Substitutions in a minibinder against UTP--glucose-1-phosphate uridylyltransferase

The target is a bacterial UTP--glucose-1-phosphate uridylyltransferase.

Target sequence: MEIKTAVIPVAGKGTRFYPVTKAVPKELLPLVDTPVIHHIVREAALAGIERIVLVTQKGKTALEDYFDSDLGDELLSKVEVIAIRQGAPKGLGHAVLRAKPVVGNEPFVVLLGDDIIDAKESVTSQLVKAYKAQGNSPVVGVMEVSEADVSKYGIVAGSAVDERTWLLSHLVEKPKAADAPSRLAIPGRYVLTPDIWEILENAKPTIGGEIQLTDSLQALAKKRKMYAYKFEGQRFDAGDKFGYLEANLHYAMKRPELRDQVRGLIARLAKETG

Starting binder sequence: MSKEKIEELRRILLAAMELQKREGDIPPDEDGIVSTVIYLHKGQYAKLEITKDGKIFLNEYDRDER

Modelled complex:
Amino acid sequence: MEIKTAVIPVAGKGTRFYPVTKAVPKELLPLVDTPVIHHIVREAALAGIERIVLVTQKGKTALEDYFDSDLGDELLSKVEVIAIRQGAPKGLGHAVLRAKPVVGNEPFVVLLGDDIIDAKESVTSQLVKAYKAQGNSPVVGVMEVSEADVSKYGIVAGSAVDERTWLLSHLVEKPKAADAPSRLAIPGRYVLTPDIWEILENAKPTIGGEIQLTDSLQALAKKRKMYAYKFEGQRFDAGDKFGYLEANLHYAMKRPELRDQVRGLIARLAKETG
Amino acid sequence: MSKEKIEELRRILLAAMELQKREGDIPPDEDGIVSTVIYLHKGQYAKLEITKDGKIFLNEYDRDER
């Protein structure tokens, strides 16, 4: 089945970027002159996605307004960007559920709005190919992380199918390093099937009132085959100050008009700090 | 807007309202009207409203009309 719809949860407060994200959505913070969300929508569009569902906060229209402007990006002109509100912040699983009325009974992609992945082939396209290769089964995109970083992510456990593919046995949200079943972490790319909807609709929130997507994926994995795919690409956590700075330098170096200036700046700063 | 697009938006907004009502996340306003929206391209949004007496209205609005 062709995958035409992507869901991008963008209702988060961006507290790691306070105070600026009190006024500006973190997804609109620029990498050089192009917002984080632009890169993410472009990744989806390169995979053949025709409709983007932004799951937003009430009263915030800046993300919708951005896509209403003339962006000078012909690829994005082929994509319908619409928004629906999450309401009260009830977690990532809830944000995904709020897109069900738009997605309907079809497979779909989920991309987190603060993860930048620069790749020769769109990571969304890589995951859609993995989905098809595994009999139209759900796929979570994974990357290898250090032991120090496993507590930041959903971590997968599974049996190797090939060098880049695992059949999932279970998933653990933000484990302590000693409890982590692997170093394969989900930065925020998923290919999901509509059987996730019943699980999300019946999910019980945690004590904090949140419905975790990872918990629902674990429940789905008990009912059907699901896979992890280790994508090729360089990932930046644009929801983190250092990751945001790192991504900016990366993209500045890719601009011919900036590259030599940035290289010179880096050399000068390295001398000054010794 | 085509008849097909209007019917799609109506279906989407009714399903969204049903989901939001089950979660207790869509209180009536001061006039007892329950509503939900979807934001469209070109600075517009579609809004579904259900009145106290159960009448259903689907309207399209321009966000720049303030």

Every structure and every effect on binding described here is a computer prediction, not a measurement.

The first variant changes binder glutamate 23 to asparagine and is predicted to bind more weakly than its parent, the starting design. Glu23, in the first helix, forms a hydrogen bond with target His94 and a salt bridge with target Arg98. The shorter, neutral asparagine may be unable to keep these contacts or reach replacements, but the model cannot place the variant reliably. The parent is kept.

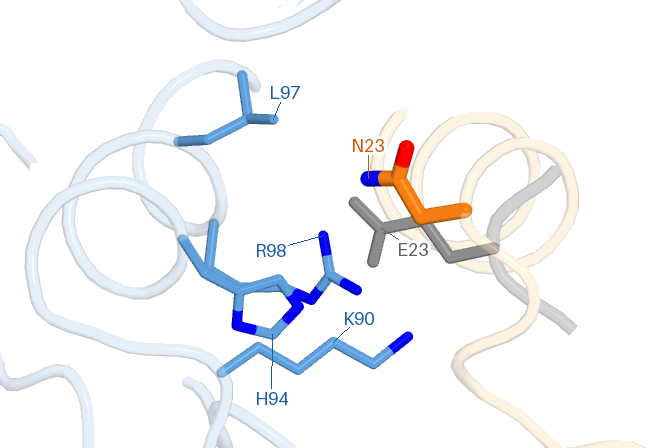
Binder glutamate 23 (gray) to asparagine (orange), with target Lys90, His94, Leu97 and Arg98 in blue. Here and below, any dashes link polar atoms that lie close in one sampled model; a bond that most other predictions lack is treated as absent in the text.

Changing glycine 43 to asparagine, in a binder loop, is predicted to weaken binding. The backbone of Gly43 forms a hydrogen bond with target Asp68. Glycine adopts backbone shapes that most residues find costly, so a side chain might disturb the loop, although there is no dependable structure of the variant to show this. Gly43 stays.

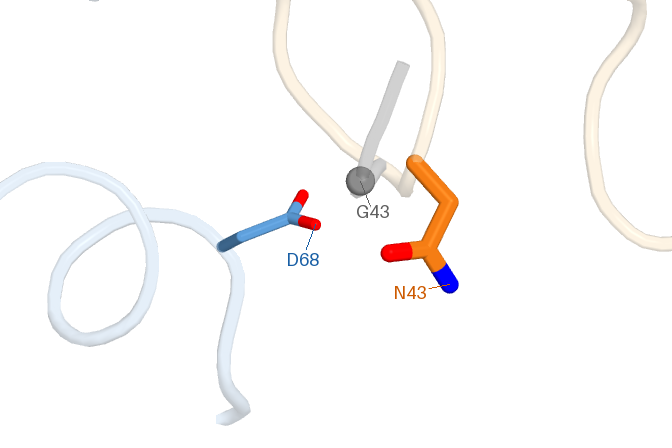
Binder glycine 43 to asparagine, beside target Asp68.

Changing alanine 16 to leucine, in the binder's first helix, is predicted to strengthen binding. Alanine touches target Pro101, while leucine also reaches target Arg98, probably covering more nonpolar surface. Elsewhere, binder Ile38 meets target Ile84 and binder Arg63 pairs with target Glu64, while binder Leu19 and Gln20 lose contact with target Arg98, and Leu19 with target Leu97. This variant becomes the parent.

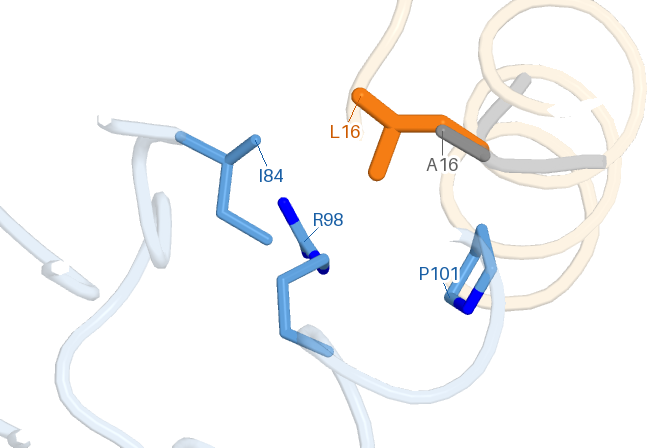
Binder alanine 16 to leucine, with target Ile84, Arg98 and Pro101.

Changing alanine 15 to glutamine, in the same helix, leaves predicted binding about the same. Either side chain rests against target Pro101, and binder Leu19 regains its contact with target Leu97. The added amide finds no hydrogen-bonding partner on the target, which may be why the extra length brings no benefit. The substitution is not carried forward.

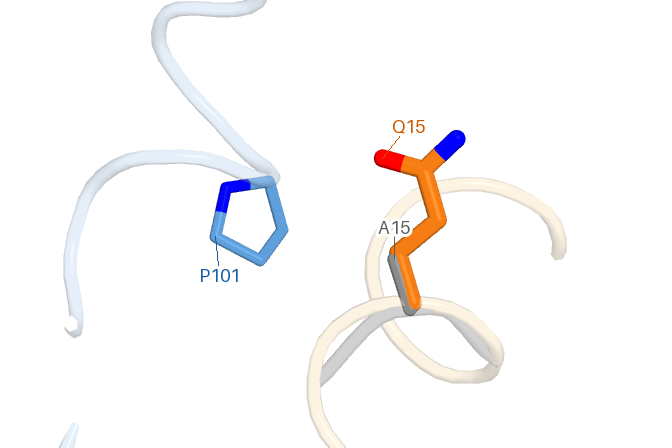
Binder alanine 15 to glutamine, next to target Pro101.

With binder leucine 19 changed to phenylalanine, predicted binding is much weaker. Leu19, a helical turn beyond Leu16, lies against target Pro101. Both side chains are hydrophobic, so the likely difficulty is shape: a broad, rigid ring may not fit where leucine does. The variant's position on the target is too uncertain to confirm a clash, and Leu19 is retained.

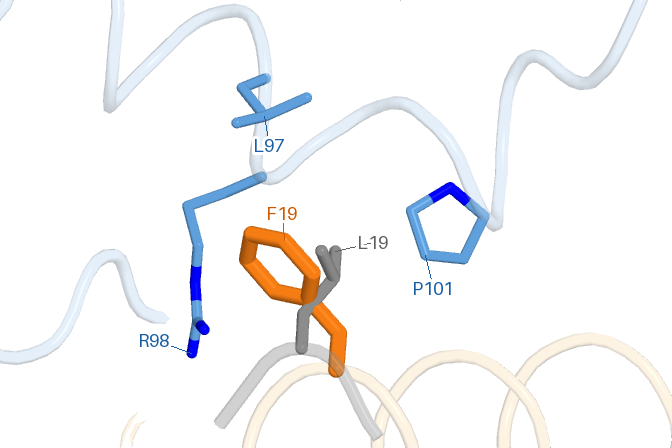
Binder leucine 19 to phenylalanine, with target Leu97, Arg98 and Pro101.

The variant that changes isoleucine 12 to valine comes out far behind in the prediction. Ile12, in the binder's first helix, nestles against target Pro101 and Val102. Valine is only one carbon smaller, which suggests that this hydrophobic contact needs the full reach of isoleucine. No trustworthy bound structure emerges for the variant, and the parent stands.

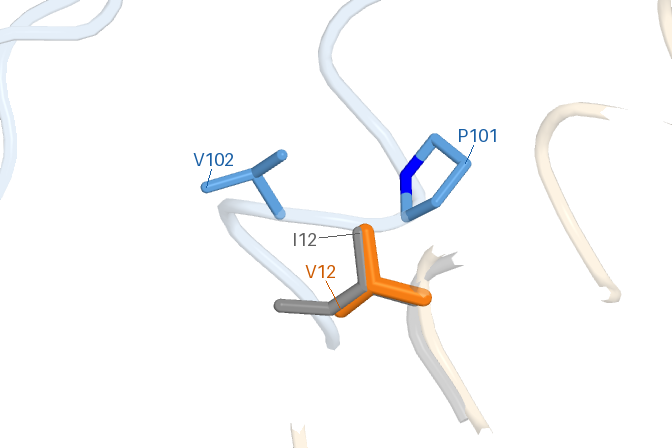
Binder isoleucine 12 to valine, with target Pro101 and Val102.

Changing isoleucine 38 to threonine, in the binder's first strand, is predicted to strengthen binding greatly. Ile38 lies against target Ile82 and Ile84. With threonine the binder shifts, and Thr38 touches and hydrogen-bonds to target Glu64 while taking over from binder Tyr39 the backbone hydrogen bond with target Ala83. Tyr39 leaves target Glu64 and Ala83 and bonds to target Glu80. Binder Leu16 now reaches target Ile84, and binder Asp29 forms a salt bridge with target Arg85.

Threonine keeps the branched shape that suits a strand but adds a hydroxyl, which appears to favor a different alignment along the target's strand. The gain probably belongs to this whole rearrangement. The variant becomes the parent.

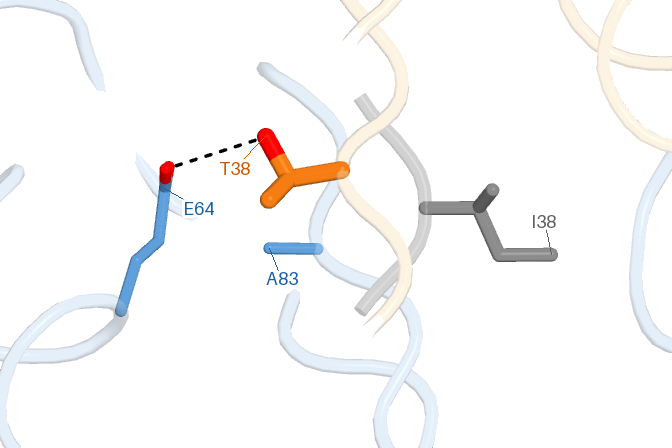
Binder isoleucine 38 to threonine, with the old binder laid onto the new pose beside target Glu64 and Ala83.

Changing serine 35 to asparagine, in the same strand, makes no appreciable difference to predicted binding. Ser35 has no lasting contact with the target, whereas asparagine leans on target Arg85 and hydrogen-bonds to its backbone. Binder Asp29, however, loses its salbridge with that arginine, so gain and loss may cancel. The parent keeps Ser35.

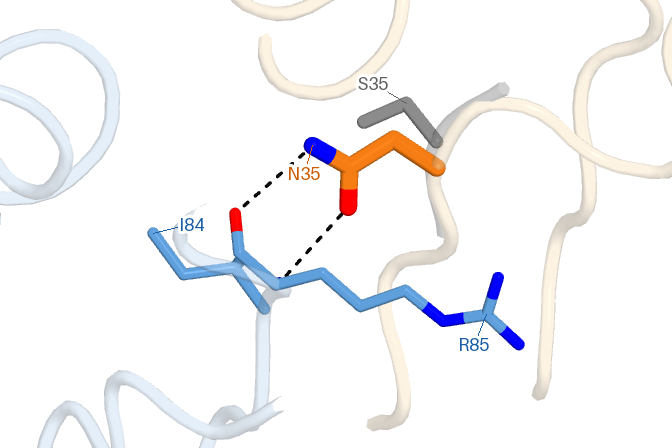
Binder serine 35 to asparagine, with target Ile84 and Arg85.

The variant that changes binder threonine 36 to serine comes out level with the parent in the prediction. This strand position exchanges a packing contact with target Arg85 for a hydrogen bond to it. Binder Asp25 also gains contact with target Ala88, including a bond to its backbone, and binder Val37 meets target Ile84. These additions bring no evident advantage, and Thr36 stays.

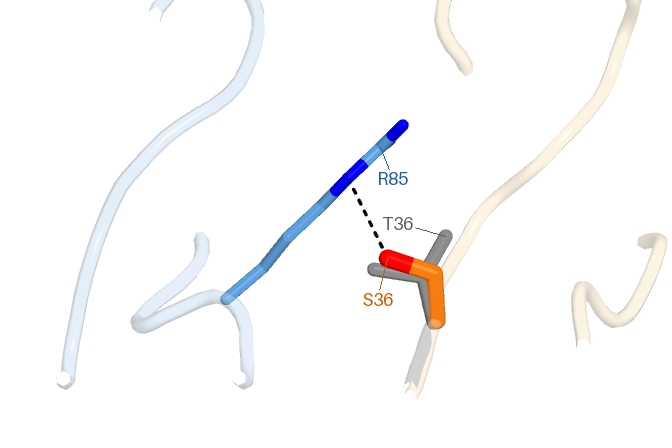
Binder threonine 36 to serine, beside target Arg85.

Changing lysine 42 to tyrosine, in a binder loop, leaves predicted binding essentially unchanged. Lysine only grazes target Ser77. Tyrosine settles against it, and binder His41 gains a hydrogen bond to that serine's backbone. A small polar residue presumably offers an aromatic ring little surface to bury. The substitution is set aside.

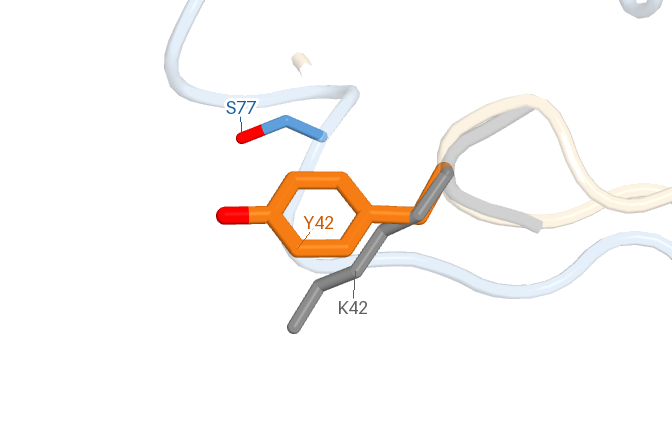
Binder lysine 42 to tyrosine, beside target Ser77.

With glutamate 23 changed to arginine, the binder is predicted to bind about as tightly as the parent. The bonds to target His94 and Arg98 disappear, but arginine lies along target Leu97 and hydrogen-bonds to the backbone of target Glu201. Binder Arg22 pairs with that glutamate, and binder Gln20 touches target Arg98. A negative charge thus seems dispensable here if the side chain is long enough to find other partners, as asparagine may not be. Glu23 is kept.

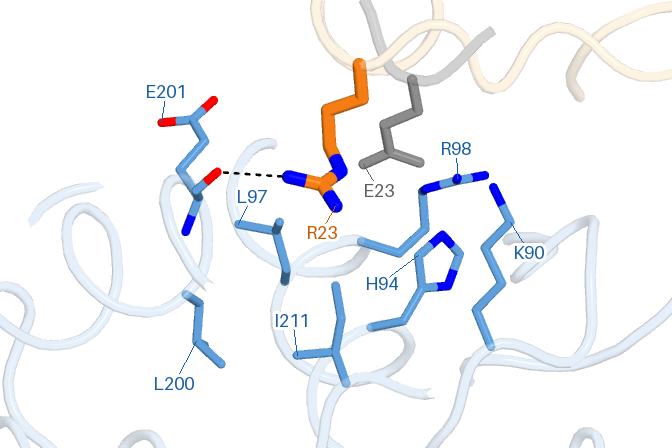
Binder glutamate 23 to arginine, among target residues including His94, Leu97, Arg98 and Glu201.

Changing arginine 22 to lysine, in the binder's first helix, has no clear effect on predicted binding. Neither residue holds a steady contact with the target, and the positive charge is preserved, so the interface has little reason to respond. The parent is unchanged.

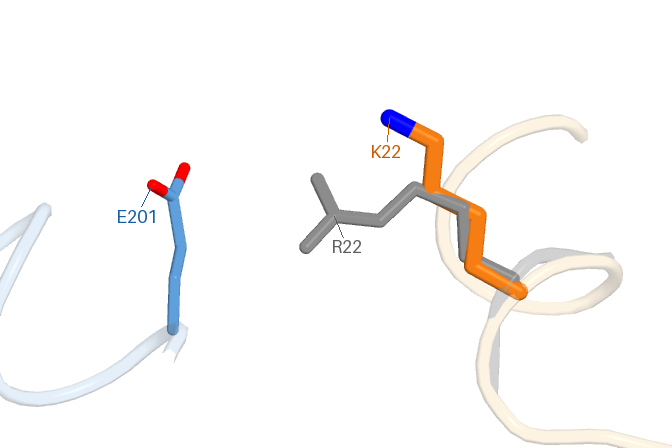
Binder arginine 22 to lysine, with target Glu201.

When isoleucine 26 is changed to leucine, in a binder loop, predicted binding stays much the same. Ile26 touches target Gly87, and leucine gives up that contact. Meanwhile binder Asp25 comes against target Ala88 and hydrogen-bonds to its backbone, which may compensate. Ile26 remains.

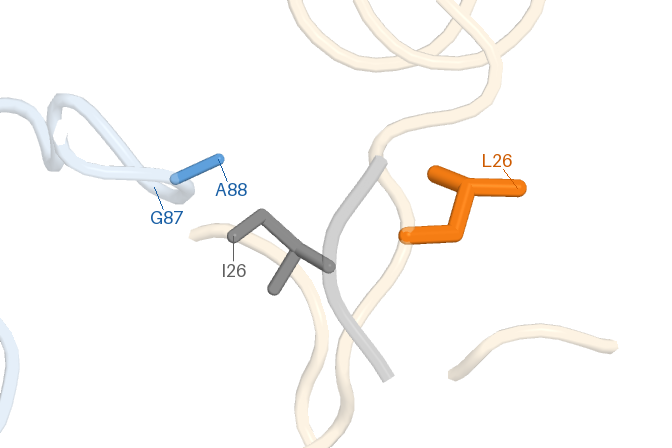
Binder isoleucine 26 to leucine, with target Gly87 and Ala88.

The variant that changes proline 27 to serine, in the same loop, is predicted to bind more tightly. Neither residue makes a persistent contact with the target, but binder Gln20 now rests on target Arg98 and binder Asp25 bonds to the backbone of target Ala88. Removing the proline ring frees the backbone and may let the loop settle more comfortably. Each of those contacts has also appeared in variants with no predicted gain, so they do not fully explain the result. This variant becomes the parent.

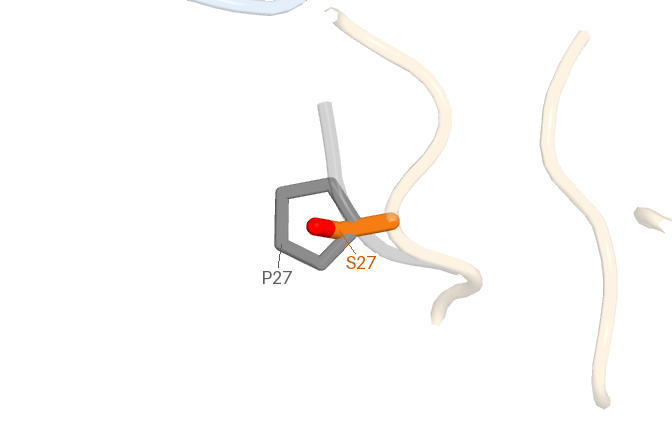
Binder proline 27 to serine, with no target residue near enough to be drawn.

Changing binder alanine 15 to tyrosine gives about the same predicted binding. Tyrosine, like alanine and glutamine, sits against target Pro101. Binder Val37 gains contact with target Ile84, but binder Leu19 parts from target Pro101 and binder Gln20 from target Arg98. The ring seems to redistribute packing without improving it, and Ala15 stays.

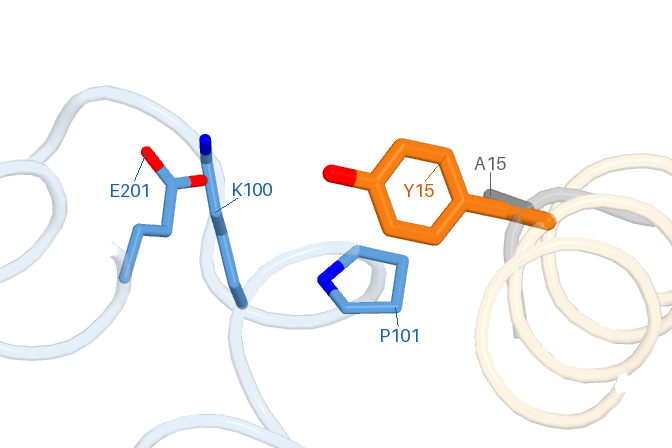
Binder alanine 15 to tyrosine, with target Lys100, Pro101 and Glu201.

Changing tyrosine 45 to lysine, in the binder's second strand, is roughly neutral in the prediction. Tyrosine only brushes target Asp68, and lysine is similarly marginal to target Asp65 and Asp68 despite its complementary charge. Binder Leu19 gains contact with target Leu97, and binder Arg63 with target Ser69. Perhaps offsetting this, binder Lys47 loses its salt bridge with target Glu64, and binder Tyr61 its hydrogen bond to target Asp68. Tyr45 is retained.

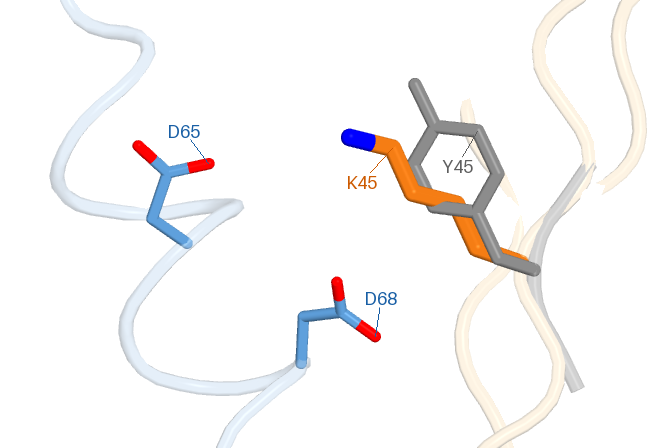
Binder tyrosine 45 to lysine, with target Asp65 and Asp68.

Changing binder threonine 38 to leucine is predicted to weaken binding greatly. Leucine's side chain cannot hydrogen-bond to target Glu64, and it lies against target Ile82 and Ile84, as isoleucine does. The binder shifts, and its Tyr39 reclaims the backbone bond with target Ala83. Binder Leu16 and Gln20 lose target Arg98, and binder Asp25 loses its bond to target Ala88. This reversal supports the inference that a hydrophobic residue here draws the strand into the less favorable alignment. Thr38 stays.

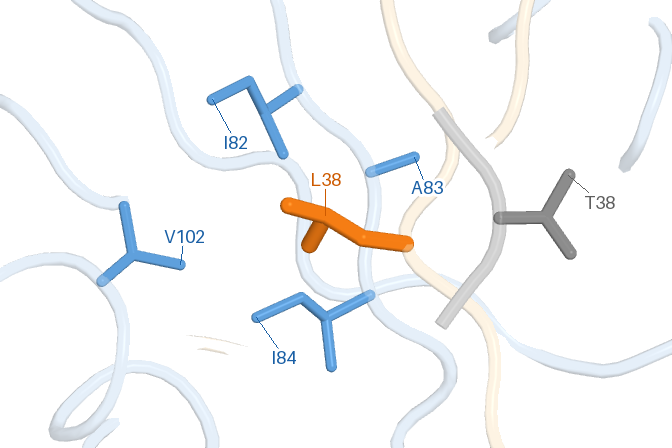
Binder threonine 38 to leucine, with the old binder laid onto the new pose beside target Ile82, Ala83, Ile84 and Val102.

The variant that changes binder leucine 16 to phenylalanine comes out behind in the prediction. The ring touches the same target residues as leucine: Ile84, Arg98 and Pro101. However, binder Gln20 loses contact with target Arg98, and binder His41 moves its hydrogen bond from the backbone of target Val79 to that of Ser77. The site appears to have a preferred size, with alanine too small and phenylalanine too bulky. Leu16 is kept.

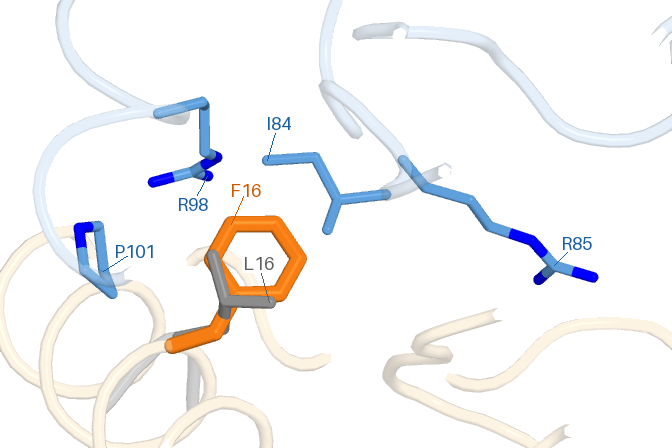
Binder leucine 16 to phenylalanine, with target Ile84, Arg85, Arg98 and Pro101.

The best design overall combines alanine 16 to leucine, proline 27 to serine and isoleucine 38 to threonine. It is predicted to bind far more tightly than the starting design, and its interface is modelled with confidence.

Final binder sequence: MSKEKIEELRRILLALMELQKREGDISPDEDGIVSTVTYLHKGQYAKLEITKDGKIFLNEYDRDER

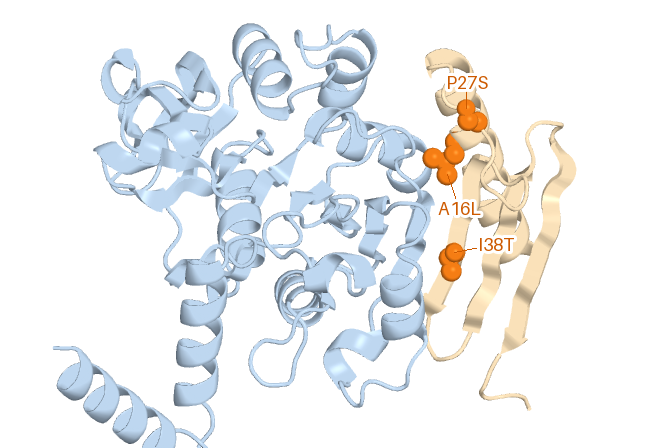
The whole final complex, with the target in pale blue, the binder in pale orange and binder Leu16, Ser27 and Thr38 as orange spheres.

Against this target, the predictions favor a helix that presents well-fitted aliphatic side chains to the patch around target Pro101: isoleucine at binder position 12 and leucine at 16 and 19. They disfavor shortening position 12 to valine or placing phenylalanine at 16 or 19, whereas position 15 accepts larger residues without benefit. Salt bridges flank this patch, joining binder Lys5 to target Glu80, binder Glu8 to target Arg51, and binder Glu23 and Asp25 to target Arg98. At binder position 23, long glutamate and arginine both fare better than asparagine.

The predictions also favor a strand that pairs with the target's backbone, through binder Thr38 with target Ala83 and binder Leu40 with target Val81, while binder Tyr39 lies against target Glu80 and Ile82. Position 38 does best with threonine, which can hydrogen-bond to target Glu64, and much worse with isoleucine or leucine. In the binder's loops, serine is preferred to proline at 27 and glycine to asparagine at 43, possibly for their backbone freedom. Extra contacts at the margins do little for predicted binding, which depends mainly on the fit of the helix and the alignment of the strand.